Recognition of a chorismate mutase by a nanobody

The target was a chorismate mutase from Hyphomicrobiales, possibly a single domain of the protein. The site lay on a helical surface and an adjoining loop. All structures and binding outcomes described here came from computation, not measurement.

Target sequence: MIVNEVLALQQAIDQIDDQLIELLRRRFEHSRRIGVIKKSAAQPPVDPSRVQSQRDRFLRHCAESGLDPEMSKQLLLAITDRVIAERLAAAD

Starting nanobody (VHH): QVQLQESGGGLVQAGGSLRLSCAASGSIADFLFATWYRQAPGKQREWVATMYRYDLTQYASSVEGRFTLSRDNAKNTVYLQMNSLKPEDTAVYYCNLVTATGDYWGQGTQVTVSS

Co-folded model of the target and the binder:
């Protein structure tokens, strides 16, 4: 039986996708914990300067890794939009 | 590359209203947030209010209920409606626009509230 190189690469991509999903889950877990701490401390739920510094760091690392700039912006926006929406809804 | 121009400041009596505008010279389609800060003479700059994408907003406790953010995408402009103004609101108001790739500031507009 001949091993299909395409099938092996598809399996590797599936494993990478599983890792990406788990990393996102952990990232949002930490973000939600920060939201709980801020609410209990009566602090503003979102800090715009922190959002800006995360953008700078994120896009710099994407560029250094050779990722497409437009894809990198869309990924950043998907993550930060959801974080901000969750934080503001929880504080209300 | 994007330039911001604040306008709408002026002198108003306590209890009055002003609407500040922050107009961008180019598209703001990929903005992350727009923030108003204010600075009175001899004091540190103070955060006033921030608008995020999808019209989500956050206000400082000192202005909540009195100030309202809005925007007009066709004009690339963010507004700060200031009602029930107090002498303590007297300051230079600055607009900050942060996009996915940029950070832009206006030059400020003076708001003076007389008693």
């Amino acid at each position: 039986m001949i091993v299909n190189e395409v099938l092996a690469l598809q399996q590797a991509i599936d494993q990478i996708d599983d890792q990406l999903i788990e990393l996102l889950r952990r990232r949002f877990e930490h973000s939600r914990r920060i939201g709980v701490i801020k609410k209990s401390a009566a602090q503003p739920p979102v800090d715009p300067s922190r959002v800006q510094s995360q953008r700078d760091r994120f896009l710099r690392h994407c560029a250094e890794s050779g990722l497409d700039p437009e894809m990198s912006k869309q990924l950043l926006l998907a993550i930060t939009d959801r974080v901000i929406a969750e934080r503001l809804a929880a504080a209300d | 590359q994007v330039q911001l121009q604040e306008s709408g400041g002026g002198l108003v009596q306590a209890g009055g209203s002003l609407r500040l505008s922050c107009a961008a010279s180019g598209s703001i389609a990929d903005f992350l947030f727009a923030t108003w800060y204010r600075q009175a003479p001899g004091k540190q700059r103070e955060w006033v209010a921030t608008m995020y994408r999808y019209d989500l907003t956050q206000y400082a406790s000192s202005v909540e209920g009195r100030f309202t953010l809005s925007r007009d995408n066709a004009k690339n402009t963010v507004y700060l409606q200031m009602n029930s103004l107090k002498p303590e609101d007297t300051a230079v108001y600055y607009c900050n626009l942060v996009t996915a790739t940029g950070d832009y500031w206006g030059q400020g507009t003076q708001v003076t509230v007389s008693s």

Residues are numbered sequentially along each chain, not by an antibody scheme. The site ran from the target's Pro44 to Leu59 and from Lys73 to Leu88. Every mutation was in the nanobody, and the residues it touched belong to the target. Each trial was built on and compared with the current lead, initially the starting design.

Trial 1. Tyrosine 52 to phenylalanine (CDR2) was combined with alanine 100 to leucine (CDR3). The tyrosine had rested on the target's Val46, Ile84 and Leu88, and the alanine on Lys73. Per the model, the pair probably raised affinity greatly, and it became the current lead. Phe52 kept the same partners, while Leu100 also reached Leu77. Removing a hydroxyl from a nonpolar patch and covering more hydrophobic surface may both have helped.

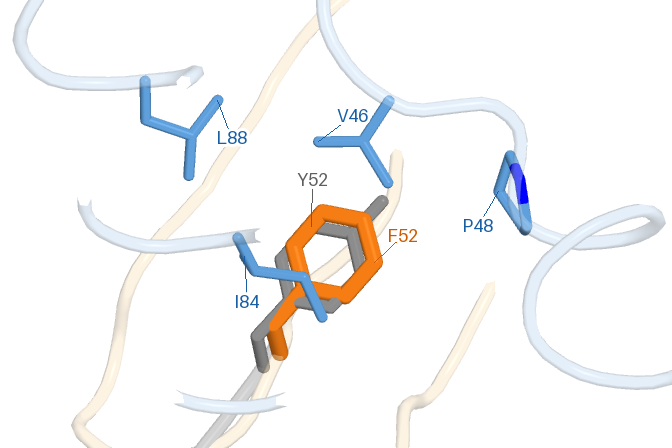
Tyrosine 52 to phenylalanine beside target Val46, Ile84 and Leu88, with the old side chain gray, the new one orange and target residues blue. Throughout, dashed lines are the polar contacts of just the one model drawn; the discussion ignores those that don't recur across predictions.

Trial 2. The mutations were phenylalanine 33 to leucine (CDR1), arginine 53 to glycine (CDR2) and leucine 100 to alanine. Phe33 had touched the target's Pro48, Val51 and Gln52, Arg53 had lain against Leu77 and formed a salt bridge with Asp81, and Leu100 had met Lys73 and Leu77. The predicted result was far poorer binding, and the lead stood. No reliable complex emerged, although losing the salt bridge and both contacts with Leu77 was a plausible cause.

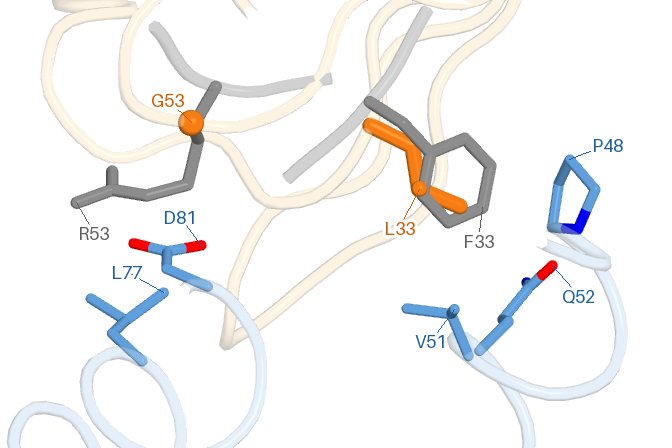
Phenylalanine 33 to leucine and arginine 53 to glycine, with target Pro48, Val51, Gln52, Leu77 and Asp81.

Trial 3. Phenylalanine 33 to leucine returned, with valine 98 to glycine and threonine 101 to aspartate in CDR3. Val98 had leaned on the target's Gln52, while Thr101 had only grazed Arg55 and Lys73. The set merited attention for a predicted improvement in binding, and became the current lead. Leu33 kept the phenylalanine's partners, Gly98 made little contact, and Asp101 paired with Lys73. The nanobody's Asn96 gained a hydrogen bond to Gln52, and its Asp103 a salt bridge to Arg55. Dropping the valine may have made room for these.

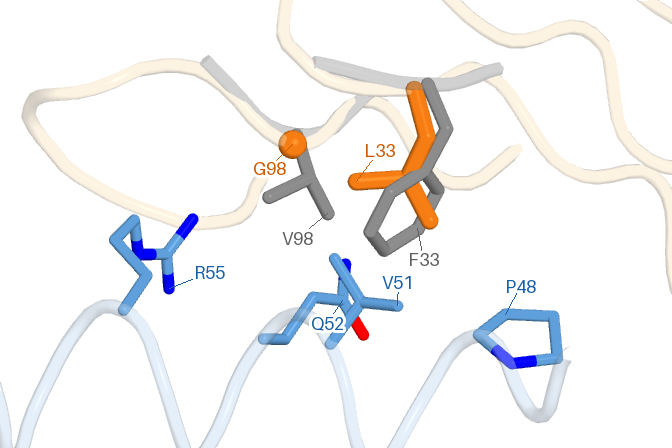
Phenylalanine 33 to leucine and valine 98 to glycine, with target Pro48, Val51, Gln52 and Arg55.

Trial 4. Arginine 53 to leucine, tyrosine 54 to histidine and aspartate 101 to phenylalanine altered two residues touching the target's Asp81 and one paired with Lys73. The model indicated much lower affinity, so the lead was kept. His54 hydrogen-bonded to Asp81, but Leu53 scarcely reached the target and Phe101 found no lasting partner. The loss of two salt bridges probably outweighed the new bond.

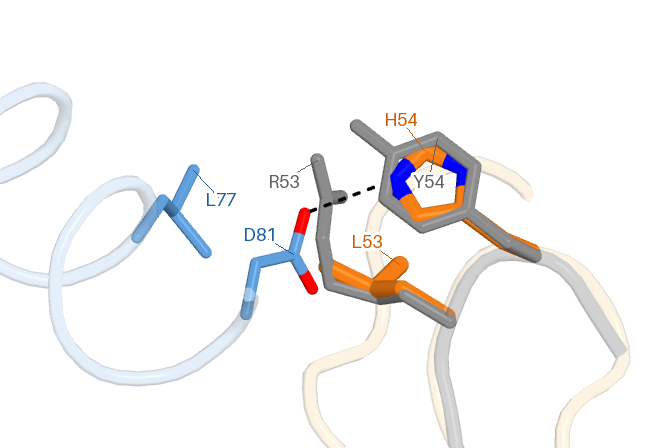
Arginine 53 to leucine and tyrosine 54 to histidine, with target Leu77 and Asp81.

Trial 5. Phenylalanine 52 to aspartate came with leucine 56 to arginine and aspartate 103 to serine. The first two residues had covered the target's Val46, Ile84, Ala85 and Leu88, and Asp103 had bonded to Gln52 and Arg55. The computed verdict was far weaker binding, and the set was discarded. The nanobody shifted, Asp52 lost Val46, and Ser103 made neither polar bond. Placing two charges on a hydrophobic patch was probably costly.

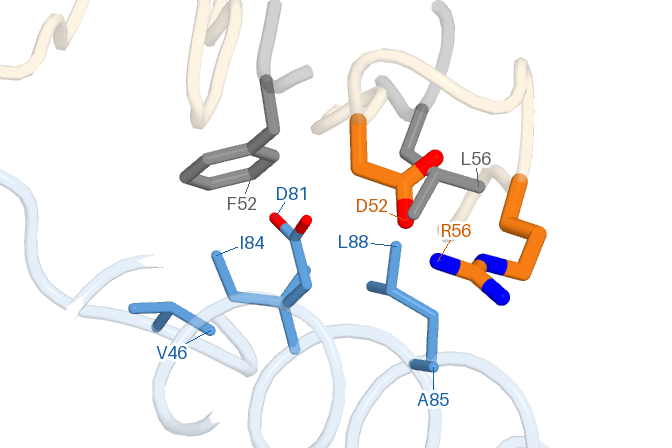
Phenylalanine 52 to aspartate and leucine 56 to arginine, with target Val46, Ile84, Ala85 and Leu88.

Trial 6. The mutations were tyrosine 54 to isoleucine, threonine 57 to isoleucine and leucine 100 to tyrosine. Tyr54 had touched the target's Asp81, Thr57 had brushed Leu88, and Leu100 had met Lys73 and Leu77. The combination was notable for sharply impairing predicted binding, and was dropped. Ile54 added Ile84, Ile57 made no stable contact, and Tyr100 kept the leucine's partners, while the Asp101 salt bridge disappeared. These changes did not clearly explain so large a decline.

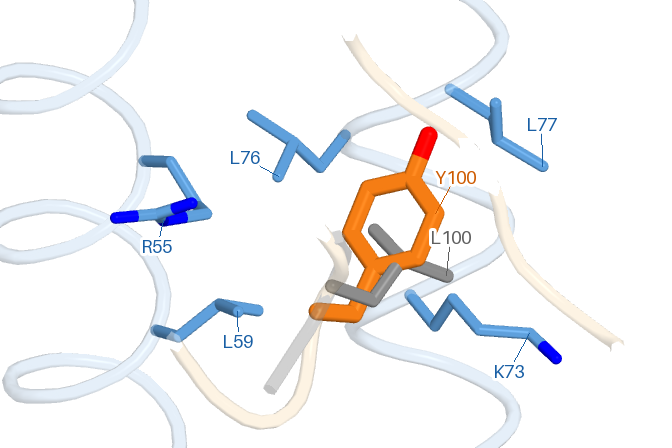
Leucine 100 to tyrosine, with target Arg55, Lys73 and Leu77.

Trial 7. Leucine 56 to valine, threonine 99 to glutamate and leucine 100 to methionine were tested together. Leu56 had covered the target's Ala85 and Leu88, the Thr99 backbone had bonded to Arg55, and Leu100 had touched Lys73 and Leu77. By the model's estimate, affinity hardly changed, and the lead remained. Val56 lost Ala85, but the other two positions kept their contacts, as befits a backbone bond and a similar hydrophobic side chain. The Asp101 salt bridge vanished again, suggesting that it was dispensable.

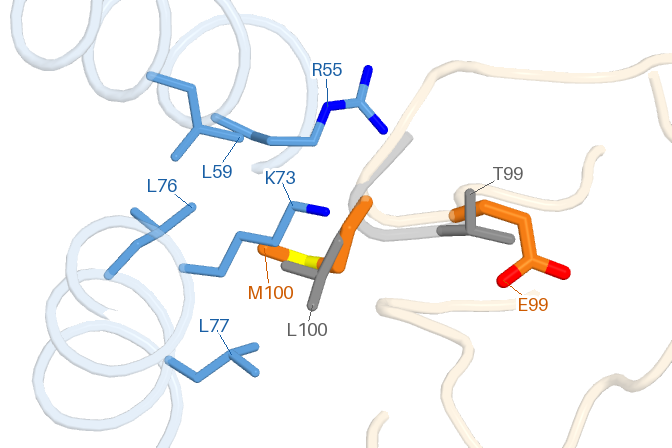
Leucine 100 to methionine and threonine 99 to glutamate, with target Arg55, Lys73 and Leu77.

Trial 8. Leucine 33 to isoleucine and leucine 100 to isoleucine accompanied tyrosine 54 to histidine. The leucines had covered the target's Pro48, Val51, Gln52, Lys73 and Leu77, and the tyrosine Asp81. On balance, predicted binding was unaffected, and the lead stayed. Ile33 kept its partners, Ile100 traded Leu77 for Leu59, and His54 hydrogen-bonded to Asp81. Tolerance of histidine here suggested that the other mutations had driven the loss in trial 4.

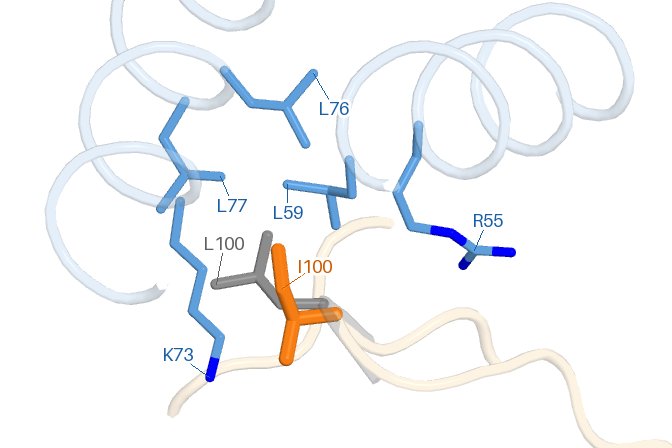
Leucine 100 to isoleucine, with target Leu59, Lys73 and Leu77.

Trial 9. Tyrosine 54 to phenylalanine and leucine 100 to valine trimmed side chains lying on the target's Asp81 and on Lys73 and Leu77, respectively. The pair was instructive in leaving modelled binding about the same, and was not adopted. Both residues retained their partners, so the hydroxyl and the leucine's extra carbon appeared unnecessary.

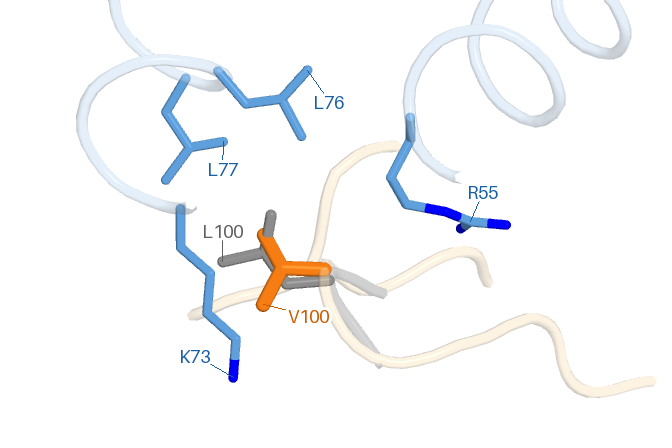
Leucine 100 to valine, with target Lys73, Leu76 and Leu77.

Trial 10. Leucine 56 to valine was paired with glycine 102 to tryptophan. The leucine had touched the target's Ala85 and Leu88, and the glycine backbone had bonded to Arg55. According to the model, affinity probably did not move, and the lead was retained. Val56 held only Leu88, and Trp102 merely skimmed Arg55. Neither lost contact seemed important.

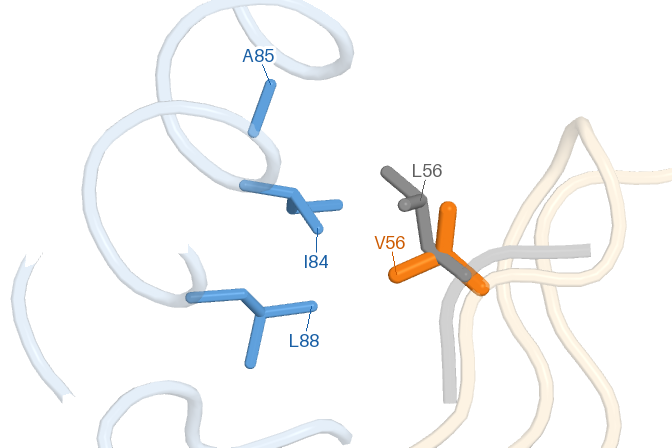
Leucine 56 to valine, with target Ile84, Ala85 and Leu88.

Trial 11. The mutations were leucine 32 to tyrosine, phenylalanine 52 to proline and arginine 53 to alanine. Leu32 had lain against the target's Val51 and Arg55, Phe52 against Val46, Ile84 and Leu88, and Arg53 against Leu77 and Asp81. The forecast was far poorer binding, and the variant was set aside. It could not be placed with confidence. Removing the ring and the neighboring charge probably stripped CDR2 of its main anchors.

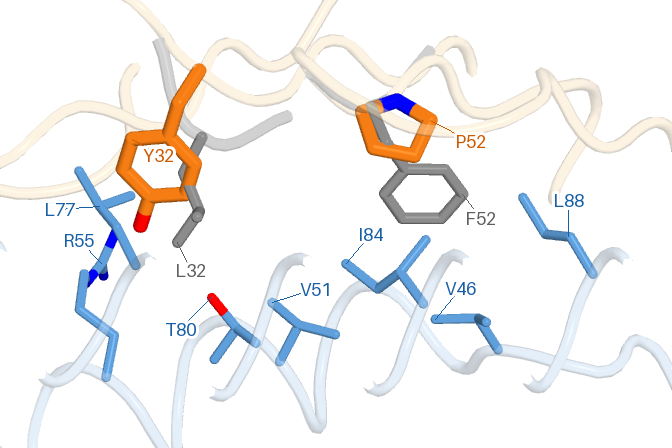
Leucine 32 to tyrosine and phenylalanine 52 to proline, overlaid on the lead's pose, with target Val46, Val51, Arg55, Ile84 and Leu88.

Trial 12. Leucine 32 to phenylalanine joined glycine 98 to arginine and glycine 102 to aspartate. All three original residues had bordered the target's Arg55, with Leu32 also touching Val51 and Gly98 grazing Gln52. The set stood out for a steep fall in predicted binding, and the lead held. Phe32 added Leu77, and Asp102 hardly met Arg55. Arg98 hydrogen-bonded to Gln52 but brought a positive charge close to Arg55, so repulsion may have contributed.

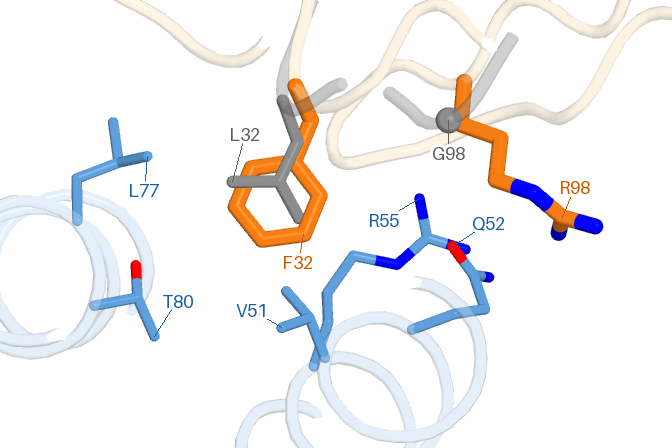
Leucine 32 to phenylalanine and glycine 98 to arginine, with target Val51, Gln52, Arg55 and Leu77.

Trial 13. Phenylalanine 52 to isoleucine and tyrosine 54 to glycine replaced one ring on the target's Val46, Ile84 and Leu88 and another on Asp81. The model pointed to much lower affinity, and neither was kept. Ile52 missed Leu88, Gly54 made no persistent contact, and the nanobody's Leu56 and Gln58 lost Ala85 and Pro45, respectively. The smaller residues apparently left CDR2 loosely seated.

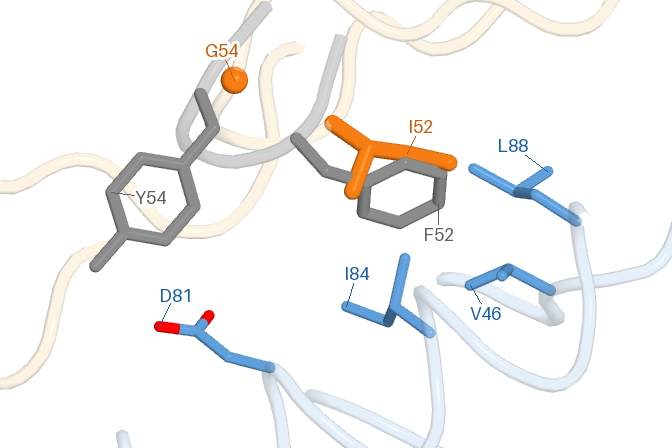
Phenylalanine 52 to isoleucine and tyrosine 54 to glycine, with target Val46, Asp81, Ile84 and Leu88.

Trial 14. Arginine 53 to valine, aspartate 101 to tryptophan and aspartate 103 to tyrosine replaced the charged partners of the target's Asp81, Lys73 and Arg55, respectively. The computed outcome was far weaker binding, leaving the lead in place. No dependable binding geometry was found, plausibly because all three salt bridges had been removed at once.

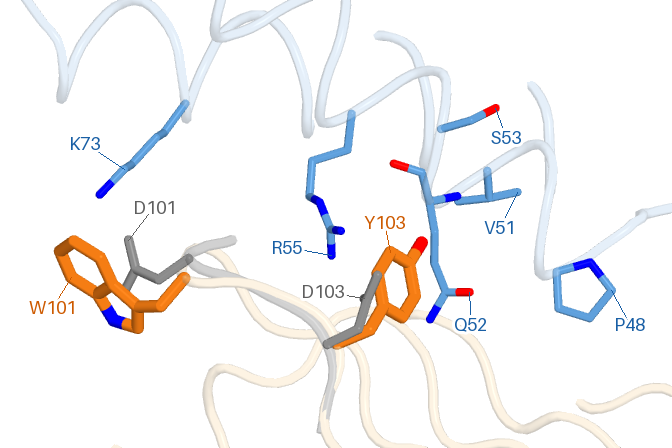
Aspartate 103 to tyrosine and aspartate 101 to tryptophan, overlaid on the lead's pose, with target Gln52, Arg55 and Lys73.

Trial 15. Isoleucine 28 to leucine, phenylalanine 31 to methionine and leucine 32 to methionine all fell in CDR1. Only Leu32 had made steady contact, with the target's Val51 and Arg55. The trio deserved notice for improving predicted binding, and became the current lead. Met32 kept Arg55 and exchanged Val51 for Leu76 and Leu77. Its flexible chain may have fitted these leucines well, though Leu28 and Met31, still without steady target contact, could have helped by shaping the loop.

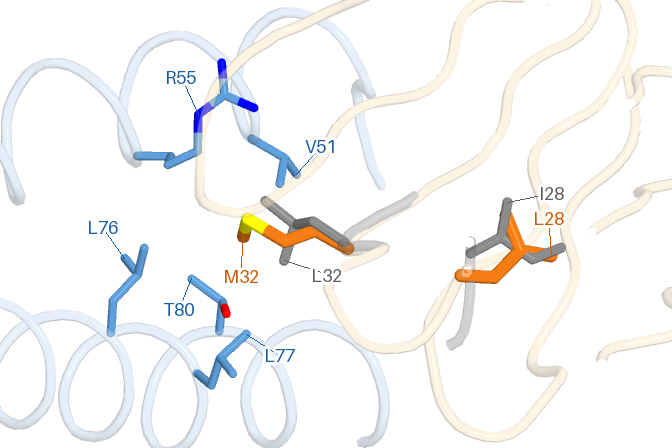
Leucine 32 to methionine and isoleucine 28 to leucine, with target Val51, Arg55, Leu76 and Leu77.

Trial 16. The mutations were arginine 53 to isoleucine, tyrosine 54 to arginine and glycine 98 to asparagine. The first two residues had met the target's Asp81, Arg53 also covering Leu77, and Gly98 had grazed Gln52 and Arg55. In the model, affinity dropped steeply, and the lead was unchanged. Arg54 took over the salt bridge and Asn98 bonded to Arg55, but Ile53 missed Leu77 and the nanobody's Leu33 lost Gln52. Moving the charge along by one position apparently could not replace Arg53, though Asn98 may have shared the blame.

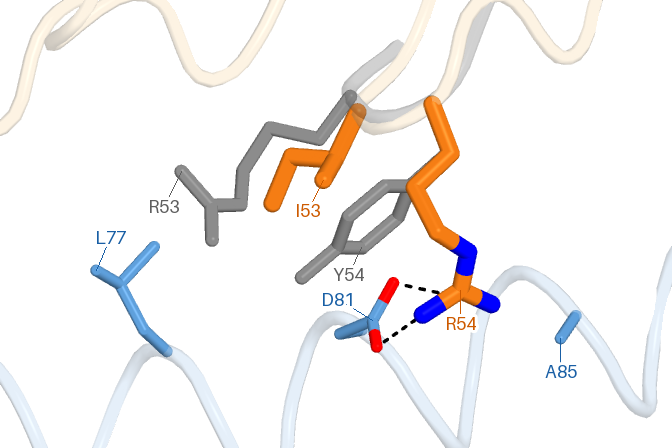
Arginine 53 to isoleucine and tyrosine 54 to arginine, with target Leu77, Asp81 and Ala85.

Trial 17. Methionine 32 to leucine and leucine 100 to alanine restored two starting residues, alongside aspartate 55 to glycine in CDR2. Met32 and Leu100 had both touched the target's Leu77, while the nanobody's Asp55 had no regular partner. The prediction was much poorer binding, and the variant was rejected. Leu32 lay on Val51, Arg55 and Thr80, and Ala100 on Lys73 alone. Uncovering Leu76 and Leu77 probably mattered, although the glycine might also have loosened its loop.

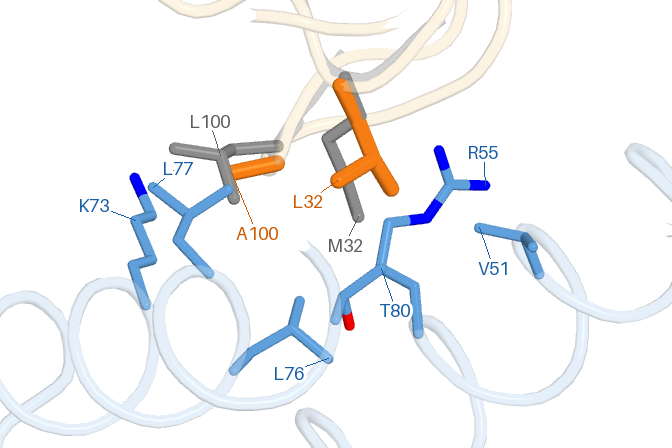
Methionine 32 to leucine and leucine 100 to alanine, with target Arg55, Lys73, Leu76 and Leu77.

Trial 18. Glycine 102 to tyrosine was combined with aspartate 103 to asparagine. Gly102 had brushed the target's Arg55, while Asp103 had bonded to Gln52 and paired with Arg55, close to the like-charged Asp56. The pair was of interest for weakening predicted binding, and was not carried forward. Both new residues hydrogen-bonded to Arg55, Tyr102 through its backbone, and Asn103 retained Gln52. The salt bridge was probably worth more than these neutral bonds and the relief of repulsion.

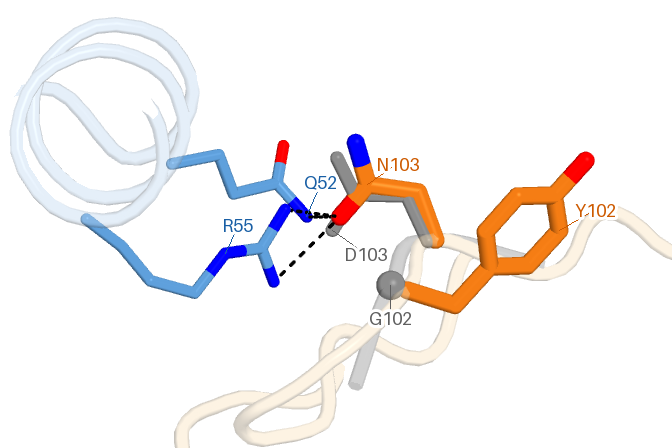
Aspartate 103 to asparagine and glycine 102 to tyrosine, with target Gln52 and Arg55.

The best design was that of trial 15, which also carried the mutations of trials 1 and 3. Its interface was modelled with confidence, and it was predicted to bind far better than the start.

Final sequence: QVQLQESGGGLVQAGGSLRLSCAASGSLADMMLATWYRQAPGKQREWVATMFRYDLTQYASSVEGRFTLSRDNAKNTVYLQMNSLKPEDTAVYYCNLGTLDGDYWGQGTQVTVSS

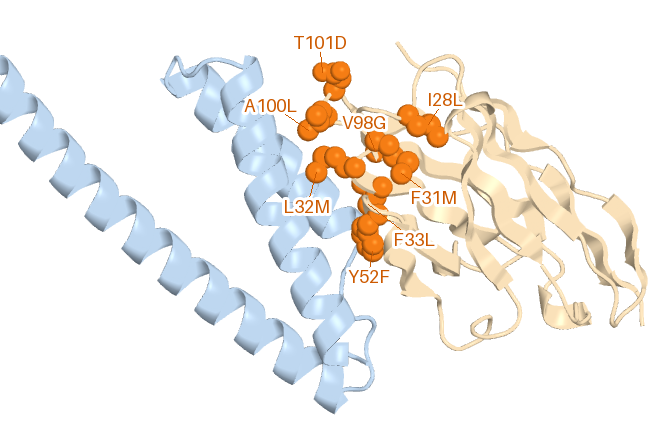
The final complex, with the target pale blue, the nanobody pale orange and side chains that differ from the start as orange spheres.

Although no mutation was tested alone, the predictions favored covering two hydrophobic patches on this target. Val46, Ile84 and Leu88 suited phenylalanine at nanobody position 52, supported by leucine or valine at 56. The region around Leu76 and Leu77 suited methionine at 32 and a medium-sized hydrophobic residue at 100. Nearby, leucine or isoleucine at 33 served against the target's Pro48 and Val51.

The predictions also favored arginine at 53 opposite the target's Asp81, a ring at 54, and aspartate at 103 opposite Gln52 and Arg55, with glycine at 98. The salt bridge from position 101 to the target's Lys73 appeared optional. They argued against replacing the nanobody's Arg53 or Asp103, shrinking its residues 52 or 54, reducing 100 to alanine, putting charge on the Ile84 and Leu88 patch, or placing a positive side chain beside the target's Arg55.